A binder for this bacterial DUF4265 domain-containing protein has a mixed surface to satisfy. Hydrophobic and aromatic side chains lie among charged ones and exposed backbone, so covering the greasy parts risks stranding polar groups without water or a partner.

The target sequence: MSEKLFFELDVEDGYPPVAEESLWVEKLDNSLLRIDNIPFYTKEVSLGDIVSYTIKDGVYYFNSIVKHSDNSTIRVVFLNKTVDIDEIYRSMEKCGCEIEKMSTTFWALSVKTLSDFEKITFKLEELESQLILDFELGKLSFEVEKSLPNT

The starting design, a 92-residue minibinder: MLVEYEAEGSSLEIESDDGDDVYDVHLLRRSDRPLTRDEIEALVRRLAAEATGDPDLADAEIEELDALQGRFQGRRGPSYFSEVRARLVRRR

Here is the predicted structure of the unmutated complex.
């Protein structure tokens, strides 16, 4: 049975546009939850993380991560409509990421491995330099986070 | 009609049926600060008029406007984006 887990968001300057984000979760034995979709706003979790929760008025709220998945989250917004956005979508999927769309132009990506993360961010950096899109990193896996330079 | 138009920092798509006074606009804008609602509305009207060559769109009634705005933290500091969907009605 699918449940929703709520995350409080830090709204600054009108962004994000909502104070809470809900994610689908899978209930596990032992009263833990596994994150079952890719976050668009929260930076606290990624797809597949196993988490604890609290209950307030019958609503589940995020408490803490119990076990980190290998997934890393990336968010993308397109700034240019003259490019073939569908071709870019297919190109990113071929690199091994899972993609959820908030809109045609606002995406959340989940990436399982460091190798795929490096391929995807290389492509995203090229597109960013051309002003086709912006991207930012959400919660990263330990392996990916360890690989990033201190800059 | 379907027109795609780019001006510095903005990418706009505008669509209408022939002879119709109603225009559907999809605007993507990057900026170095958040835009106000008034700034978004002015930008939509100006770019619609420029894209179509129809100066009457600079005074169009905005029947609907939905704006998704955000801030991404990039390597060069924050960047702001706006994705706007609007419906313009040309005055007769």
């Amino acid at each position: 049975m699918s449940e929703k887990l709520f995350f409080e968001l830090d709204v600054e300057d009108g962004y994000p546009p909502v104070a809470e984000e809900s994610l689908w979760v899978e209930k596990l034995d032992n009263s833990l939850l596994r994150i079952d979709n890719i976050p668009f706003y929260t930076k606290e979790v990624s797809l597949g993380d196993i988490v604890s929760y609290t209950i307030k008025d019958g609503v589940y709220y995020f408490n803490s991560i119990v076990k980190h998945s290998d997934n890393s989250t990336i968010r993308v917004v397109f700034l240019n409509k003259t490019v073939d956005i569908d071709e870019i979508y297919r190109s990113m999927e071929k690199c091994g990421c899972e993609i959820e769309k908030m809109s045609t132009t606002f995406w959340a990506l989940s990436v399982k491995t460091l190798s795929d993360f490096e391929k995807i961010t290389f492509k995203l950096e090229e597109l960013e330099s051309q002003l086709i899109l912006d991207f930012e990193l959400g919660k990263l896996s330990f392996e990916v986070e360890k690989s990033l330079p201190n800059t | 009609m379907l027109v795609e138009y780019e001006a510095e920092g903005s990418s706009l798509e505008i669509e209408s049926d022939d002879g119709d006074d109603v225009y559907d606009v999809h605007l993507l804008r990057r900026s170095d600060r958040p835009l106000t609602r008034d700034e978004i509305e002015a930008l939509v009207r100006r770019l619609a008029a420029e894209a179509t060559g129809d100066p009457d769109l600079a005074d169009a009634e905005i029947e609907e406007l939905d704006a998704l705005q955000g801030r991404f933290q990039g390597r060069r500091g924050p960047s702001y984006f706006s994705e706007v969907r609007a419906r313009l009605v040309r005055r007769r």

All structures and changes in binding described here are computed, and none is measured. Each candidate is built from and compared with the template, the best design so far. Swapped residues belong to the binder, and the residues they touch belong to the target.

The first candidate is S11A/F72W. Ser11 hydrogen-bonds to the backbone of Lys81, while Phe72 rests against Arg75, Val76, Val77, Asp134, Phe135 and Glu136. The pair is predicted to reduce affinity, and no reliable bound structure emerges. Alanine lacks the hydroxyl and tryptophan may be too bulky, so either could be responsible.

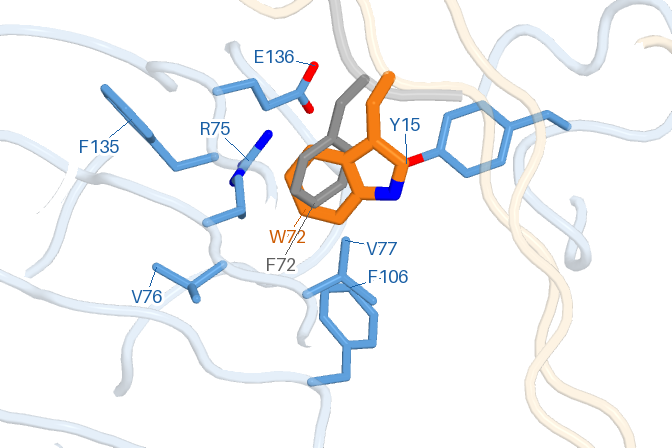
F72W near target Val77, Phe135 and Glu136, with the old side chain gray, the new one orange and target residues blue. Each close-up shows one of several predicted models, with close polar atoms joined by dashes; the text follows the consensus of the predictions, so the two can differ.

L68E/F72L replaces Leu68, which lies against Phe106, along with the same phenylalanine. Predicted binding weakens, and the binder's placement becomes uncertain. Glutamate is probably a poor neighbor for an aromatic ring, and leucine may not fill the space Phe72 occupies.

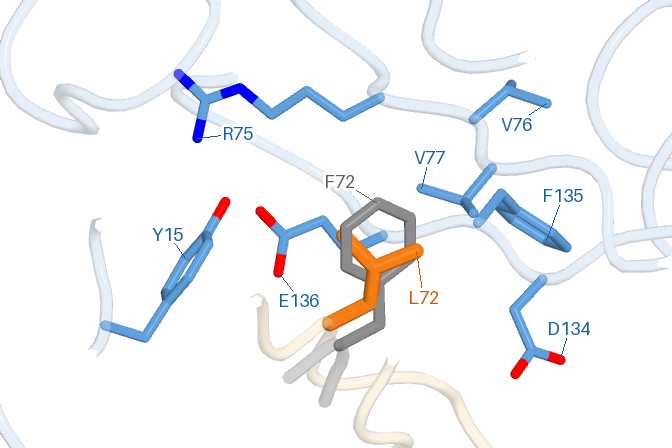
F72L among target Arg75, Val77 and Phe135.

E4S/F72D changes Glu4, which only grazes Thr82, and again the broadly engaged Phe72. The computed verdict is detrimental, with no dependable pose. Aspartate would bring negative charge close to Asp134 and Glu136. Position 72 seems to need the size and shape of a phenyl ring, though none of these swaps is tested alone.

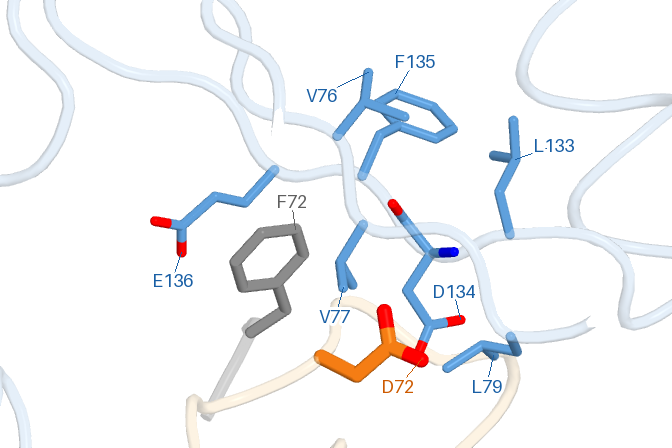
F72D laid onto the earlier design's pose, near target Val77, Asp134 and Glu136.

R30E/R71L exchanges two arginines. Arg30 leans on Leu79 and forms a salt bridge with Asp134, and Arg71 pairs with Glu12. In the modelled complex this is an affinity-reducing change, and the binding mode is unresolved. Removing positive charge and adding negative charge plausibly works against these acidic partners.

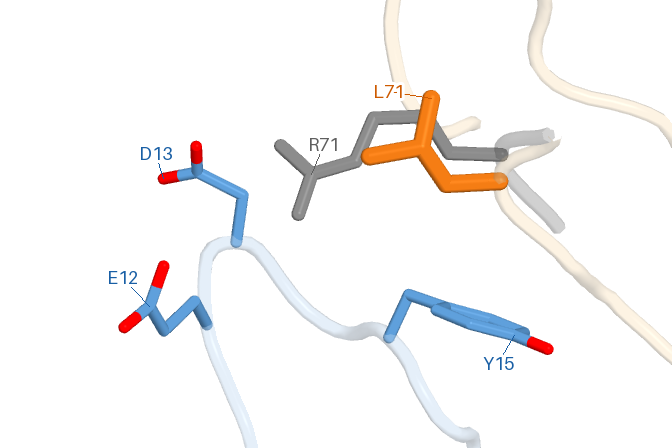
R71L beside target Glu12, Asp13 and Tyr15.

E4S/L28M combines the peripheral Glu4 swap with one at Leu28, which nestles against Leu79, Lys81 and Thr105. Predicted binding holds steady, and the template stays. Ser4 still skims Thr82, while Met28 keeps Leu79 and Lys81 but loses Thr105. Since E4S is tolerated here, F72D is the likelier cause of the earlier loss.

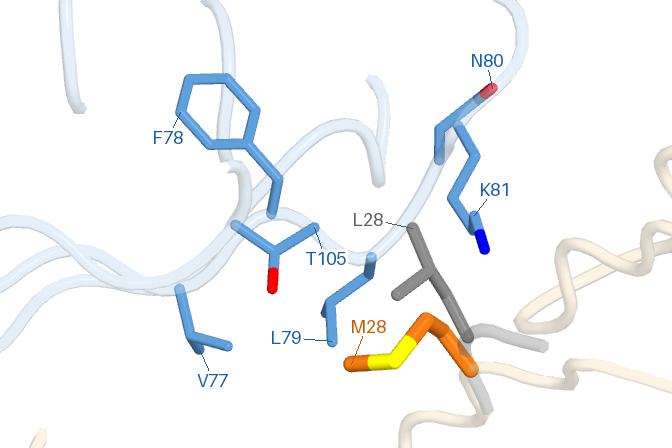
L28M near target Leu79, Lys81 and Thr105.

E13Y/L68P alters Glu13, which packs and ion-pairs with Lys81, and Leu68, the neighbor of Phe106. The prediction is unfavorable and offers no trustworthy pose. Tyrosine cannot form the salt bridge, and proline may distort the strand it sits in.

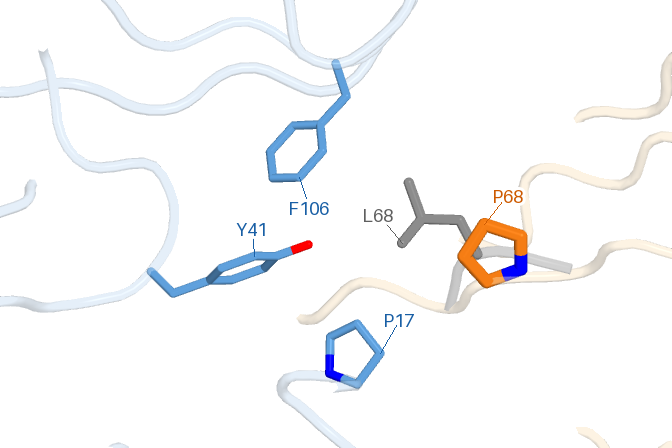
L68P laid onto the earlier design's pose, near target Pro17, Tyr41 and Phe106.

P34R/G74K changes two loop residues that have no lasting target contact. The variant is predicted to enhance affinity and becomes the template. Arg34 packs and forms a salt bridge with Asp13. Lys74 bridges to Glu128 and Asp134 and hydrogen-bonds to the backbone of Phe135. Elsewhere, binder Phe81 gains Tyr15, while binder Arg30 loses Asp134, Leu68 loses Phe106 and Glu83 loses its bond to Ser103. The gain likely comes from matching acidic patches with positive charge, though the two swaps cannot be separated.

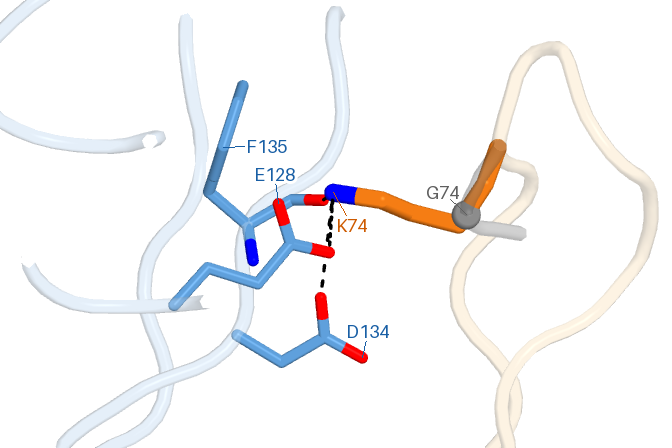
G74K with target Glu128, Asp134 and Phe135.

G70A/R71L changes Gly70, which brushes Tyr15, and Arg71, the partner of Glu12. Predicted binding weakens sharply, leaving no credible pose. The added methyl may crowd Tyr15, or leucine may suit position 71 poorly; both candidates carrying R71L also contain another swap.

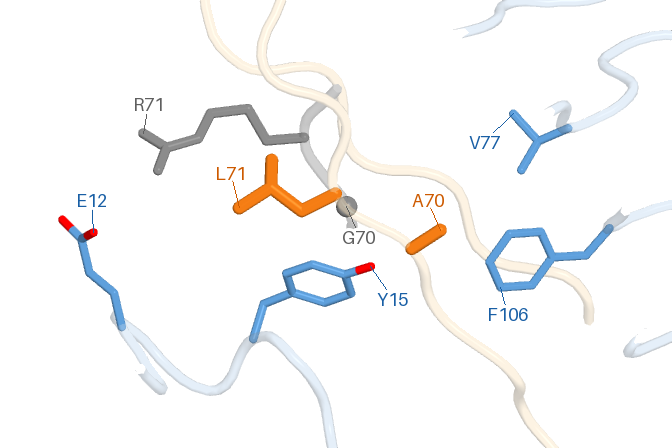
G70A and R71L near target Glu12, Tyr15 and Phe106.

G9E/R30L replaces Gly9, a loop residue just reaching Leu131, and Arg30, which now rests on Leu79. The computed verdict is strongly detrimental, and the complex cannot be placed with confidence. The loop may need glycine's flexibility, and both swaps make the binder more negative against an acidic target.

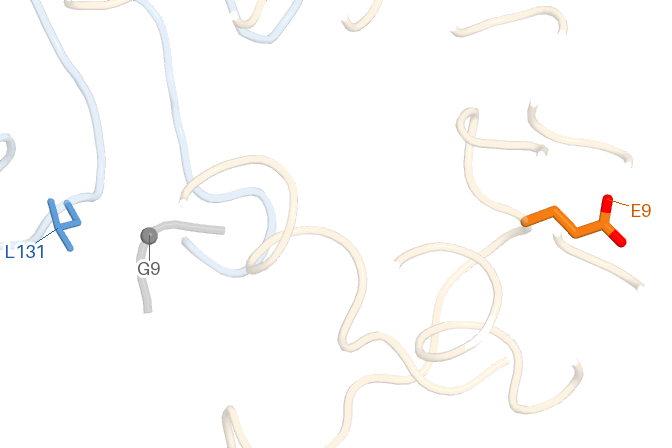
G9E laid onto the earlier design's pose, beside target Leu131.

L28A/L68A trims two leucines, Leu28 against Leu79 and Lys81, and Leu68, now against Pro17. The expected effect is reduced affinity. Ala28 retains only Leu79, and Ala68 has no stable contact. Binder Ser11 and Glu13 lose their bonds to Lys81, while binder Arg30 picks up Glu128 and Phe72 picks up Tyr15. Those additions apparently fail to offset the lost packing and the looser hold on Lys81.

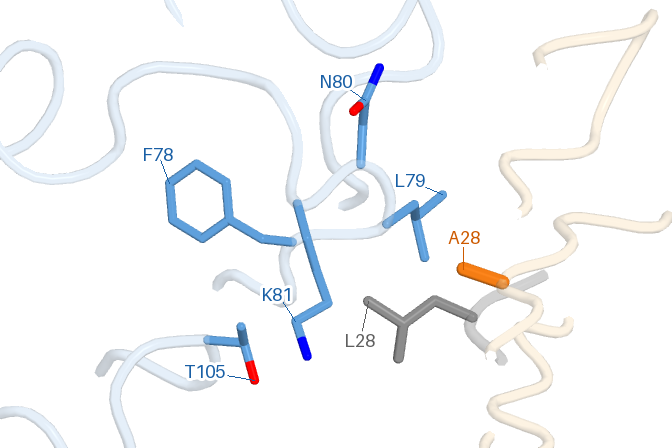
L28A near target Leu79, Lys81 and Thr105.

E6W/L28M changes Glu6, hydrogen-bonded to Asn80, and revisits Leu28 beside Leu79 and Lys81. Modelled binding is about the same, so neither swap is kept. Trp6 lies on Asn80 and Leu131, and Met28 preserves both leucine contacts. New packing may simply balance the lost hydrogen bond.

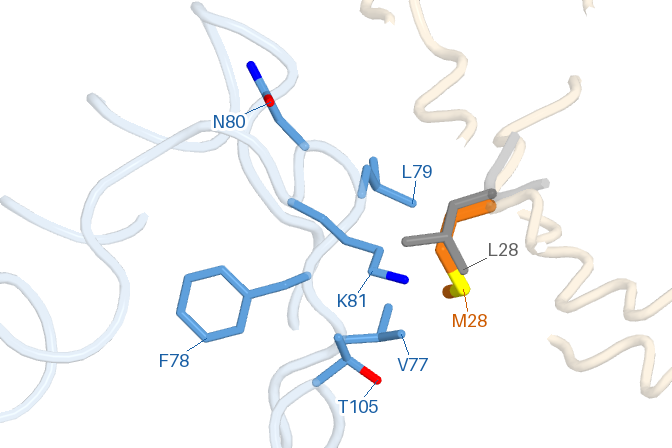
L28M beside target Leu79, Asn80 and Lys81.

E6D/R75A shortens Glu6, the partner of Asn80, and the binder's Arg75, which lies against Pro149. The prediction is a large loss, with no convincing bound arrangement. Aspartate may sit poorly by Asn80, or the arginine's reach and charge may matter; the pair leaves this open.

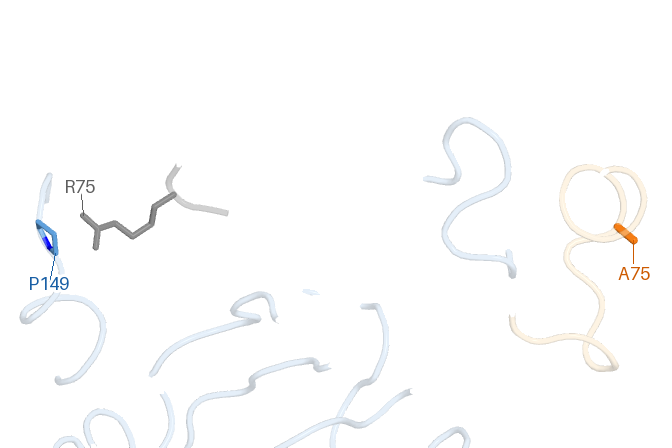
R75A laid onto the earlier design's pose, beside target Pro149.

Q73E/S82M changes Gln73, whose backbone hydrogen-bonds to Glu136, and Ser82, which has no regular target contact. The pair is predicted to raise affinity and is carried forward. Glu73 keeps the backbone bond and Met82 finds no steady partner, so the contacts do not explain the gain.

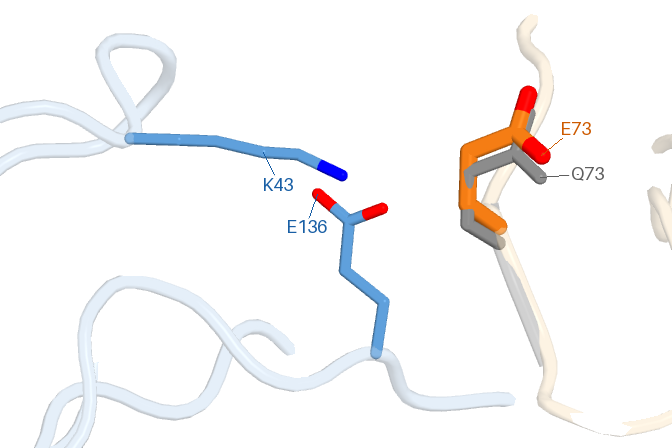
Q73E near target Lys43 and Glu136.

E6A/R71V replaces Glu6, here bonded to Asn80 and Thr82, and Arg71, still paired with Glu12. Predicted binding improves, and both swaps join the template. Ala6 only skims Asn80 and Thr82, Val71 lightly meets Tyr15 and Glu136, and binder Arg34 re-forms its salt bridge with Asp13. The Glu12 bridge is thus dispensable in this setting, and its loss alone is unlikely to explain the R71L results. Valine's preference for strands may help, but the cause is uncertain.

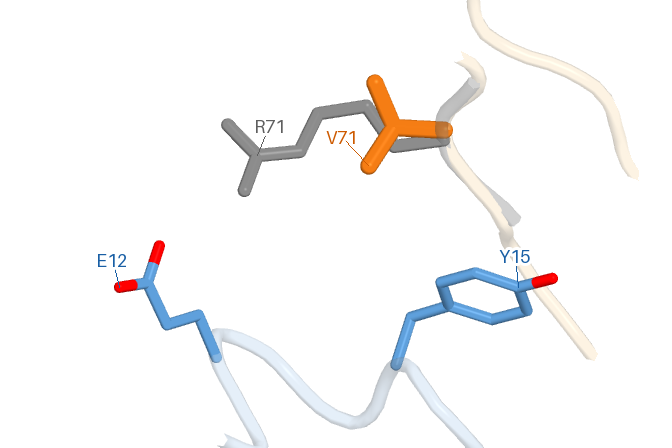
R71V near target Glu12 and Tyr15.

E8P/L12I changes Glu8, a loop residue at the fringe of Leu131, and Leu12, which has no persistent target contact. The computed verdict is beneficial, making this the template. Pro8 packs against Leu131, while Ile12 stays out of contact. Binder Gly9 and Ser11 gain backbone-to-backbone hydrogen bonds with Leu131 and Leu79 respectively, and Ala6 settles onto Thr82. Proline may stiffen the loop in a useful shape, and isoleucine may steady the adjoining strand.

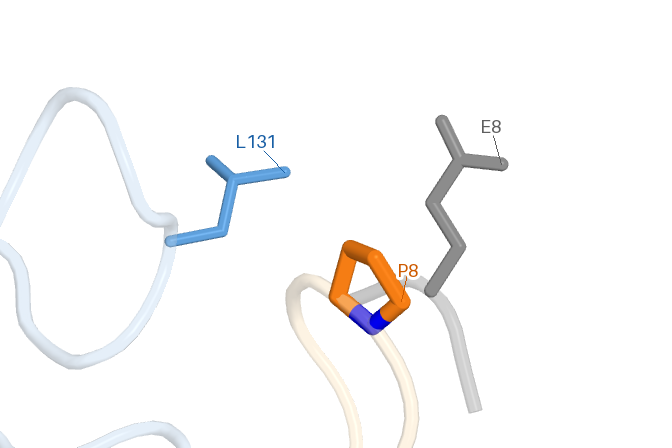
E8P beside target Leu131.

G9N/E83L replaces Gly9, now backbone-bonded to Leu131, and Glu83, which barely reaches Thr105. The variant is predicted to reduce affinity greatly. Asn9 loses the backbone bond and only grazes Leu131, and Leu83 just brushes Val77. Binder Pro8 also leaves Leu131, and His26 lets go of Lys81. As with G9E, a side chain at position 9 may disturb the loop, although E83L could contribute.

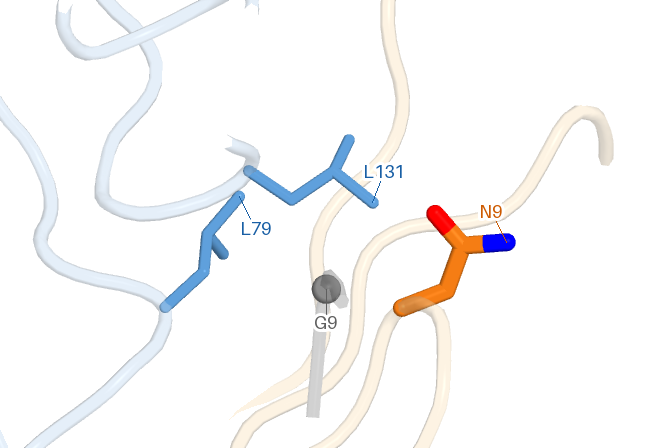
G9N near target Leu79 and Leu131.

The best design overall is the E8P/L12I candidate, which carries E6A/E8P/L12I/P34R/R71V/Q73E/G74K/S82M. It is predicted to bind far better than the start, through a confidently modelled interface.

Its sequence: MLVEYAAPGSSIEIESDDGDDVYDVHLLRRSDRRLTRDEIEALVRRLAAEATGDPDLADAEIEELDALQGVFEKRRGPSYFMEVRARLVRRR

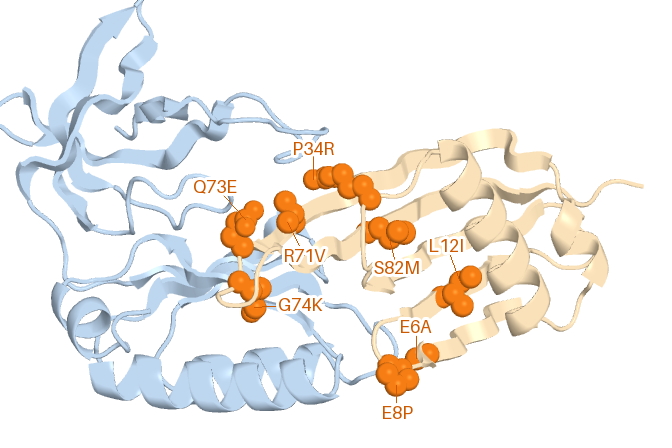
The final complex, with the target pale blue, the binder pale orange and side chains that differ from the start as orange spheres.

The predictions favor a hydrophobic center with well-placed polar partners around it. Binder Phe72 sits against the target strands bearing Val77 and Phe135, supported by binder Phe81 on Tyr15 and Val77 and by Leu68 on Tyr15 and Pro17. Binder position 28 takes leucine or methionine against Leu79 and Lys81. That target lysine is held by the binder's Ser11 hydroxyl, Glu13 carboxylate and His26 ring.

Toward the edges, the models favor lysine at binder position 74 for Glu128 and Asp134, arginine at 34 for Asp13, and proline and glycine at 8 and 9 against Leu131. Binder positions 4 and 6 are more forgiving, and 71 accepts valine. Because every swap is tested in a pair, the cautions are provisional: avoid replacing binder Phe72 or Gly9, trimming its contacting leucines, removing its Arg30 or Arg75, or stripping away the partners of the target's Lys81.